# Side-chain choices in a minibinder against a DNA polymerase V subunit

Target, from the autoproteolytic subunit of bacterial translesion DNA polymerase V: MRISELYDTIGIIENKIQLPLFNYAVSAGFPSPADDYIDIKLDLNEYLIKRPASTFLVRVKGESMTKAGIYDGDLLTVDRSILPGNGKIVIAVINGECTVKRIQYKNDILYLLPENDAYEPIIIKEPTDTVFVWGVVTHVIHPLL

Starting minibinder, 66 residues: RPPSLLDQAEAMGARIIREARGDPKLLARGTSRLFARFDRVIPPEELAGYYQLTPRLLNAFMEANQ

In silico complex, binder last:
């Protein structure tokens, strides 16, 4: 899986777009008056981006993470202030190429795992300066249009 | 006045981009060394500026890989 676009961390903005979050799933049938209840309002920037100064966006290319719900063309929010740990999905750079993988440390070996059986894990047995983590993926945004 | 840790990190980042001349392996190696040197020592008041180095270095990667 490759990164095809980068969006910088300049997303610190003062506009607030508060949208209603309904307390019940939108029904496909005839709604009752209770189905229109608005419980809270939510600004997606505040919800998705806890630390704007350390967060950036990348666009995904490829299919190596599809079992994690990450598909070609998706946007990922990536936070550089979060320490990488087992089970976290990261943007990794391997020998000069950016990729998206799940981190697993096991028996002092670092594994960079795809989430697609058609792809092979990357195994890092010794420290190297050609492999590093840019940041931890916090959200996926999958467009349906 | 002596350069702050942020000034030092910014100078190193600029040097990495300049000296790599579009080689993604050199960009990766330099960026890894920059993060290893500064990630845990930048004072809180400089962190926002320090994190702005990330998109600059990653943009250089994306350009080098296109």
């Amino acid at each position: 899986m490759r990164i095809s676009e980068l969006y910088d961390t300049i997303g610190i903005i003062e506009n607030k777009i508060q949208l209603p979050l309904f307390n019940y799933a939108v029904s496909a049938g005839f709604p009752s008056p209770a189905d229109d209840y608005i419980d809270i309002k939510l600004d997606l920037n505040e919800y998705l981006i806890k630390r704007p100064a350390s967060t950036f966006l990348v666009r995904v290319k490829g299919e190596s993470m599809t079992k994690a719900g990450i598909y070609d063309g998706d946007l990922l929010t990536v936070d550089r202030s979060i320490l990488p740990g087992n089970g976290k999905i990261v943007i990794a750079v391997i020998n000069g190429e950016c990729t998206v993988k799940r981190i697993q440390y096991k028996n002092d070996i670092l594994y960079l795992l795809p989430e697609n059986d058609a792809y092979e894990p990357i195994i890092i047995k010794e420290p190297t300066d050609t492999v590093f983590v840019w940041g931890v993926v916090t959200h996926v945004i999958h467009p349906l249009l | 006045r002596p350069p702050s840790l942020l000034d030092q990190a910014e100078a190193m980042g600029a040097r990495i981009i300049r000296e790599a001349r579009g080689d993604p392996k050199l960009l990766a190696r330099g960026t890894s060394r920059l993060f290893a040197r500064f990630d845990r020592v930048i004072p809180p008041e400089e962190l926002a500026g320090y994190y702005q180095l990330t998109p600059r270095l990653l943009n250089a990667f994306m350009e080098a890989n296109q």

The site centres on target strands bearing Phe56, Val93, Phe132 and Trp134, with the charged Arg80 and Asp129 in nearby loops. The binder faces this surface with helices 2 and 3. All structures and binding outcomes here come from computer predictions of the complex, not from measurements.

Each round mutates the parent sequence, meaning the best binder so far, and is compared with it. Mutations carry forward only when their round yields a predicted gain.

## The aromatic patch and its charged edge

Round 1. What does F35M, in helix 2, do to binding?

Prediction: Essentially no change. The binder's Phe35 rests against target Arg80, Phe132 and Trp134. Methionine keeps the aromatic partners but loses Arg80, while binder Phe61 picks up target Cys98. A flexible hydrophobic chain appears to be an adequate substitute for the ring, but the parent sequence keeps Phe35.

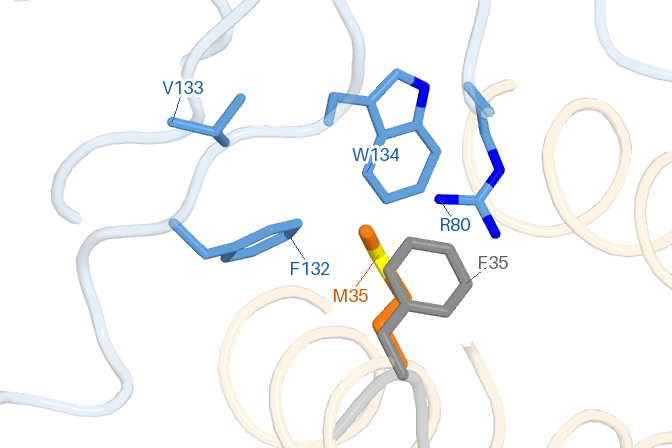
F35M with target Arg80, Phe132 and Trp134, showing the old side chain in gray, the new one in orange and target residues in blue. Throughout, dashed lines are the polar contacts of just the one model drawn; some don't hold up in repeat predictions, and the text doesn't count them.

Round 2. How do A28I in helix 2 and L58I in helix 3 fare together?

Prediction: The pair comes out about level with the parent sequence. Binder Ala28 only grazes the target, whereas Ile28 lies against target Val93, Gly96 and Trp134. Binder position 58 exchanges target Phe56 and Trp134 for Leu6. The pose shifts, giving binder Ser32 a hydrogen bond to target Trp134 and breaking the salt bridge from binder Arg29 to target Asp129. These changes may offset one another, and neither mutation is kept.

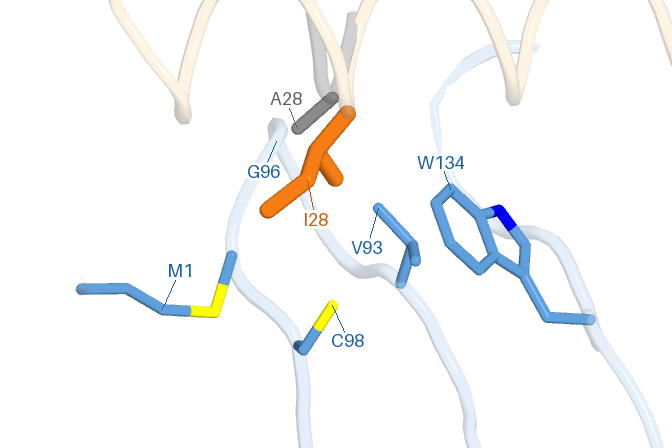
A28I near target Val93, Gly96 and Trp134, with the old binder laid onto the new pose.

Round 3. What follows from D39H, in the loop after helix 2?

Prediction: A loss is expected. The binder's Asp39 forms a salt bridge with target Arg80, which a mostly neutral histidine is poorly suited to replace. The variant cannot be placed reliably on the target, so this explanation rests on the parent's contacts.

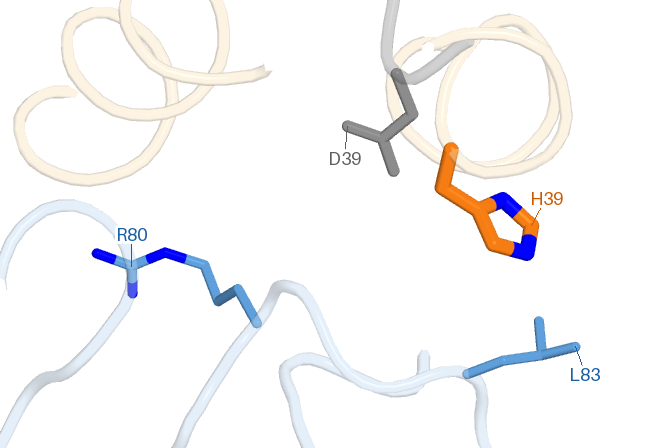
D39H beside target Arg80 and Leu83.

Round 4. How does the design respond to F61I, in helix 3?

Prediction: It suffers a large predicted loss. Binder Phe61 sits against target Val93, Phe132 and Trp134, and with isoleucine the binding arrangement becomes uncertain. In this parent sequence, the ring's reach across those hydrophobic residues may be what steadies helix 3.

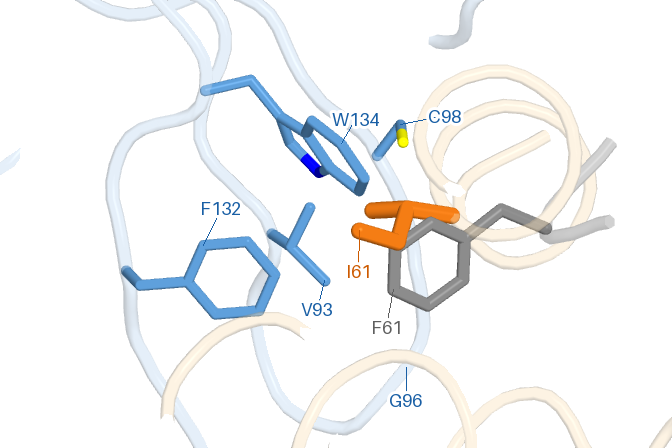
F61I laid onto the earlier design's pose, near target Val93, Phe132 and Trp134.

Round 5. What about F61V at the same position?

Prediction: Valine gives a predicted loss. No dependable complex emerges, and the short side chain probably cannot span target Val93, Phe132 and Trp134 as the ring does. Size is not the whole explanation, however, since valine is smaller than isoleucine yet costs less.

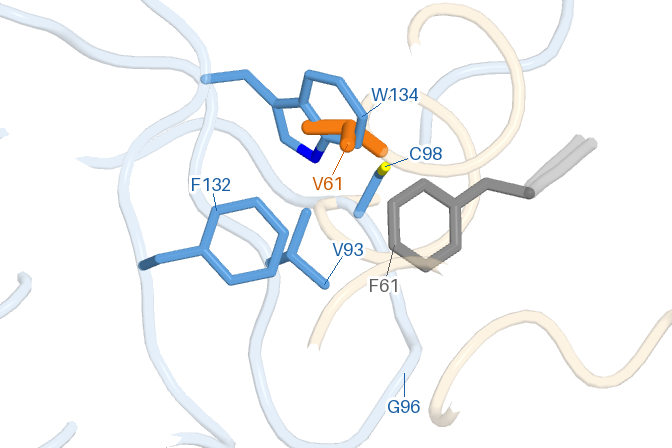
F61V superimposed on the earlier design's pose, with target Val93, Phe132 and Trp134.

Round 6. What happens when helix 2 receives both R29H and T31K?

Prediction: The predicted loss is large. In the parent, binder Arg29 pairs with target Asp129, and binder Thr31 touches target Phe132 and Trp134. Histidine would likely forfeit the salt bridge, while lysine would bring a long, charged chain to the aromatic patch. The variant's placement is unresolved, and neither mutation can be singled out as the cause.

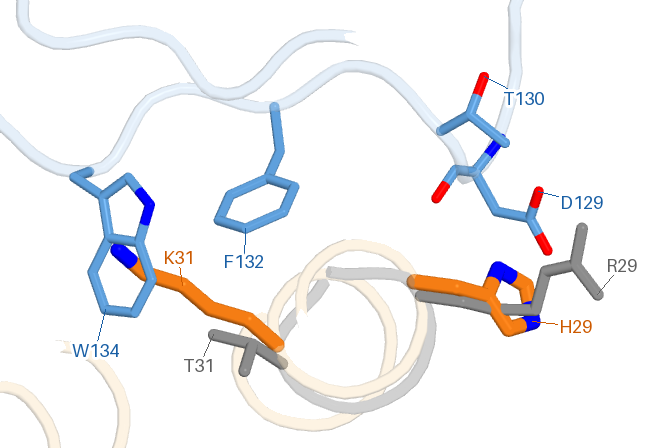
R29H and T31K laid onto the earlier design's pose, with target Asp129, Phe132 and Trp134.

## Helix 3 alongside target Trp134

Round 7. What is the effect of T54K?

Prediction: The result is a predicted loss. Binder Thr54 nestles among target Phe56, Arg80 and Trp134 and hydrogen-bonds to that arginine. The lysine variant has no trustworthy pose, but crowding and repulsion from target Arg80 are both plausible.

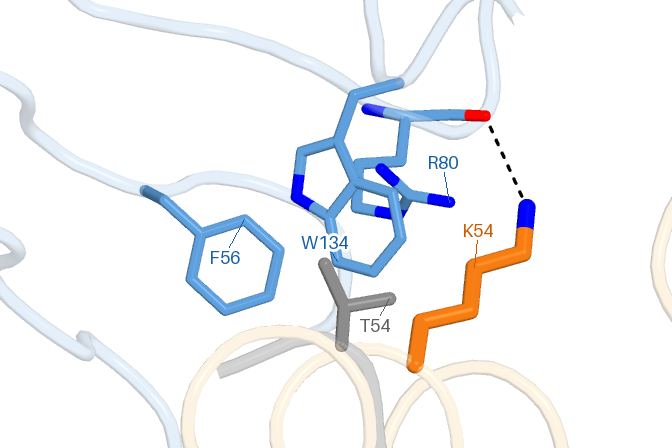
T54K among target Phe56, Arg80 and Trp134.

Round 8. How does L58D compare with the parent sequence?

Prediction: It brings a predicted loss, so the starting design remains the parent. Binder Leu58 covers target Phe56 and Trp134. Burying aspartate against those rings would probably strip water from its charge without supplying a partner, although the modelled complex is too uncertain to show this.

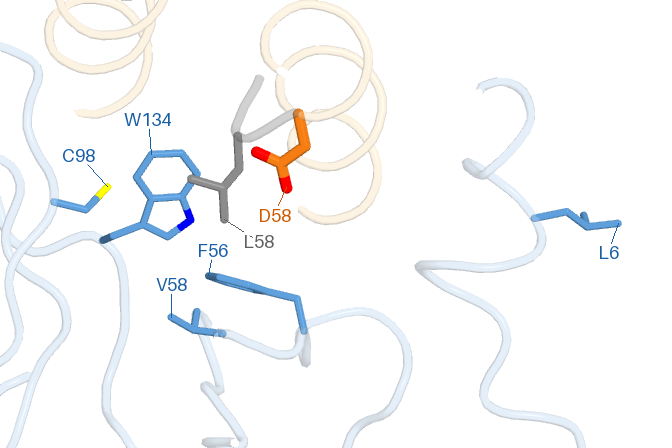
L58D with target Leu6, Phe56 and Trp134.

Round 9. What does P55G, also in helix 3, do?

Prediction: A large predicted gain makes this variant the parent sequence. Binder Pro55 has no consistent target contact, and Gly55 only brushes target Leu6, Phe56 and Trp134, so the notable changes lie elsewhere. Binder Thr54 gains a backbone hydrogen bond to target Trp134, binder Leu58 reaches target Cys98, and binder Met62 meets target Leu6. In exchange, binder Thr31 and Thr54 lose their packing against target Trp134, and Thr54 also leaves target Phe56. Removing proline's rigid ring may let the helix settle more favorably against the strands.

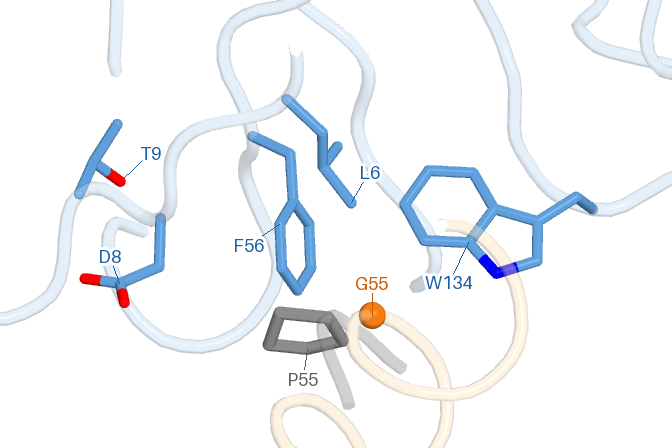
P55G near target Leu6, Phe56 and Trp134.

Round 10. With Gly55 in the binder, how does L58I fare alone?

Prediction: Here it produces a predicted loss. Leucine contacts target Leu6, Cys98 and Trp134, and isoleucine trades Cys98 for Phe132. Binder Arg40 gains contact with target Leu83, but the backbone hydrogen bond between binder Thr54 and target Trp134 disappears. Branching next to the backbone may disturb the way the helix now sits. The level result in round 2 involves a different parent and an accompanying mutation.

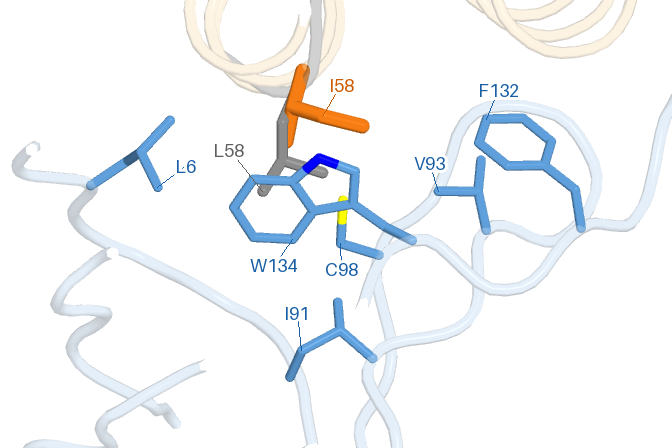
L58I with target Leu6, Cys98, Phe132 and Trp134.

Round 11. What comes of T54Q?

Prediction: Glutamine causes a large predicted loss. It still touches target Arg80, but lacks threonine's hydrogen bond to that residue and the backbone hydrogen bond to target Trp134. Binder Asp39 also loses its salt bridge to target Arg80, and new contacts, including a backbone hydrogen bond from binder Tyr51 to the same arginine, do not compensate. Together with T54K, this suggests that long side chains fit poorly here, charged or not.

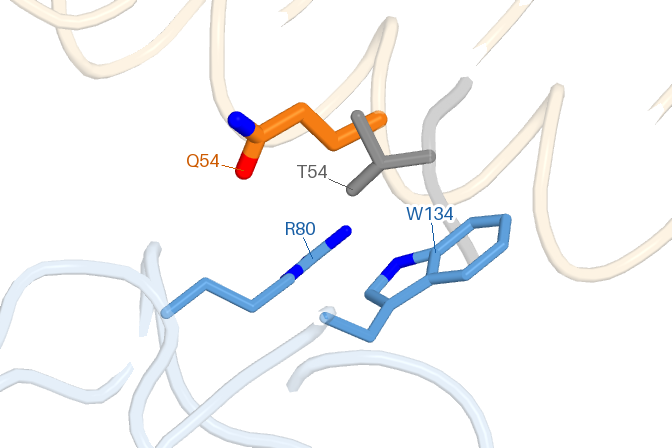
T54Q beside target Arg80 and Trp134.

## The binder's C-terminal turns and their neighbors

Round 12. How does M62I, toward the tip of helix 3, affect the design?

Prediction: It yields a predicted gain, and Ile62 joins Gly55 in the parent sequence. Methionine stretches along target Ile3, Ser4, Glu5 and Leu6, whereas isoleucine touches only Ile3 and Ser4. The contacts alone do not explain the gain, though a less flexible side chain may cost less to hold in place.

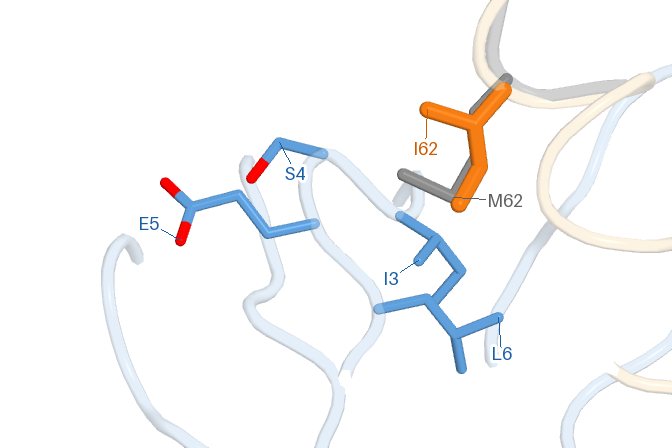
M62I along target Ile3, Ser4, Glu5 and Leu6.

Round 13. What does N65Q do, one turn farther along?

Prediction: Expected binding stays much the same. Binder Asn65 hydrogen-bonds to the backbone of target Gly96, while the longer glutamine merely skims target Ile3, Gly96, Glu97 and Cys98. That bond seems to contribute little overall. The parent sequence retains Asn65.

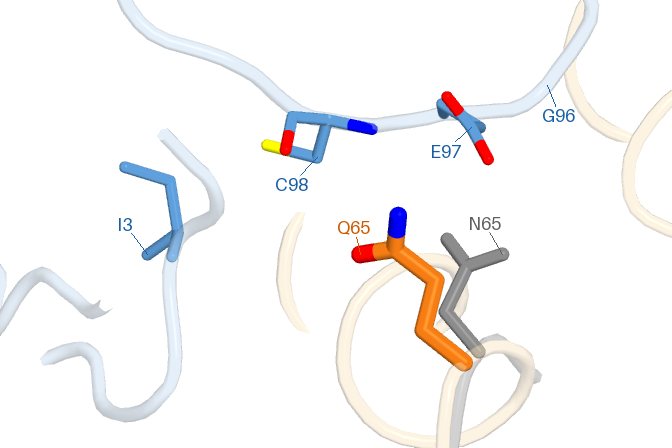
N65Q near target Ile3, Gly96, Glu97 and Cys98.

Round 14. What results from combining K25R in helix 2 with F61I in helix 3?

Prediction: The combination is a predicted gain, and both mutations enter the parent sequence. Binder position 25 lies just at the edge of target Asn95 and Gly96 with either side chain. Binder Ile61 keeps the ring's contacts with target Val93 and Cys98 but gives up Gly96 and Phe132. Elsewhere, binder Arg29 gains a salt bridge to target Asp129 and binder Ile62 reaches target Cys98, while binder Tyr51 and Leu58 lose target Phe56 and Ile91, respectively.

F61I alone is a large predicted loss in round 4. The binder's Gly55 and Ile62 may have changed what position 61 needs, or Arg25 may contribute. No variant separates these possibilities.

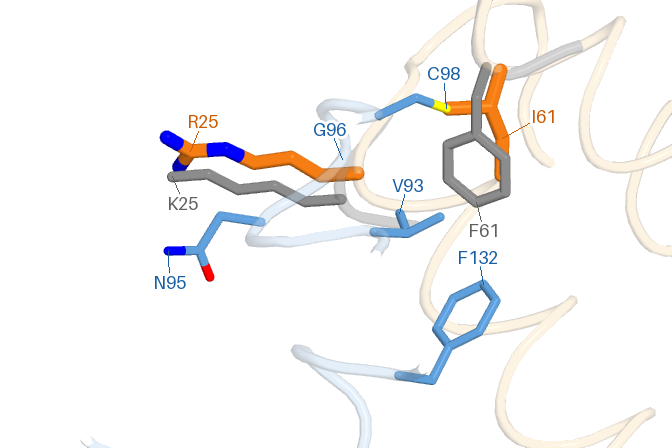
F61I and K25R with target Val93, Asn95, Gly96, Cys98 and Phe132.

## Facing target Phe56 and Phe132

Round 15. How does the binder take G55V, in helix 3?

Prediction: A predicted loss follows, so glycine stays. Valine presses against target Leu6, Phe56 and Trp134, which glycine scarcely reaches. Binder Tyr51 trades target Ala53 for Phe56 and binder Asn59 gains target Leu6, but binder Gln52 and Ile62 lose target Asp8 and Ser4, respectively. Since glycine outperforms both proline and valine, a side chain here may interfere with how the rest of the helix lies.

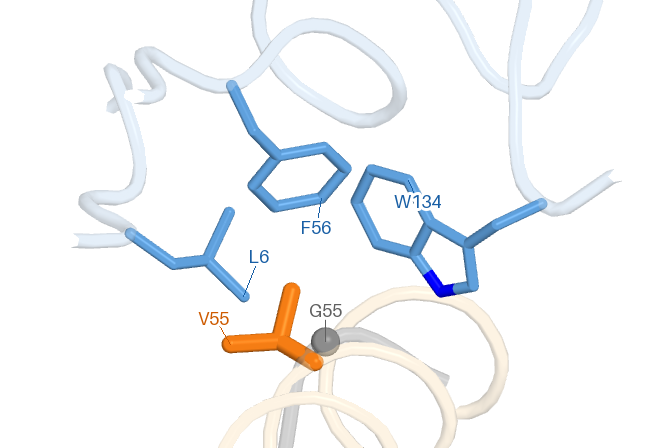
G55V with target Leu6, Phe56 and Trp134.

Round 16. What is the effect of S32F, in helix 2?

Prediction: No appreciable change is computed, and the parent sequence keeps Ser32. Serine and phenylalanine both lie against target Asp129 and Phe132. The ring finds no new partner, which may be why its extra bulk brings no advantage.

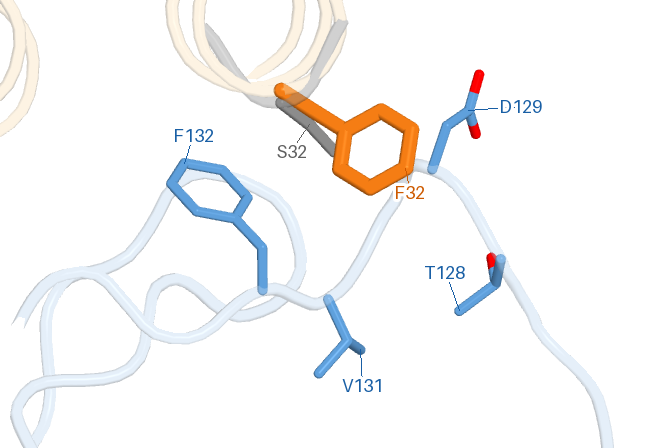
S32F near target Thr128, Asp129, Val131 and Phe132.

## The interface as a whole

The best design comes from round 14. It carries K25R, P55G, F61I and M62I, and represents a large predicted gain over the start, with a confidently modelled interface.

Its sequence is: RPPSLLDQAEAMGARIIREARGDPRLLARGTSRLFARFDRVIPPEELAGYYQLTGRLLNAIIEANQ

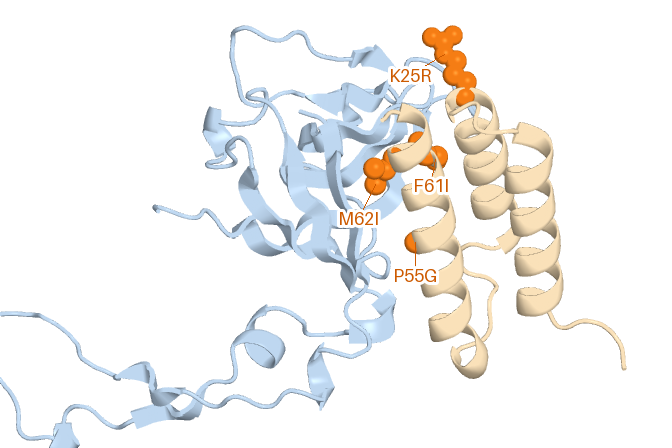
The whole final complex, with the target in pale blue, the binder in pale orange and side chains that differ from the start as orange spheres.

The predictions favor a hydrophobic binder face over the target's strands. Phenylalanine or methionine at binder position 35 covers target Phe132 and Trp134, leucine at 58 meets target Leu6, Cys98 and Trp134, and isoleucine at 62 reaches target Ile3, Ser4 and Cys98. Position 61 supplies a hydrophobic group against target Val93, with the choice depending on context: phenylalanine in the starting design, isoleucine alongside binder Arg25, Gly55 and Ile62.

Around that face, they favor glycine at binder position 55, a compact threonine at 54 with its backbone hydrogen bond to target Trp134, and aspartate at 39 opposite target Arg80. The best model also pairs binder Arg29 and Arg33 with target Asp129 and lays binder Tyr51 against target Arg80 and its neighbors, though these are not tested individually. Binder positions 32 and 65 tolerate the replacements tried.

The predictions argue against long side chains at binder position 54, proline or valine at 55, aspartate or a lone isoleucine swap at 58, histidine at 39, and R29H combined with T31K.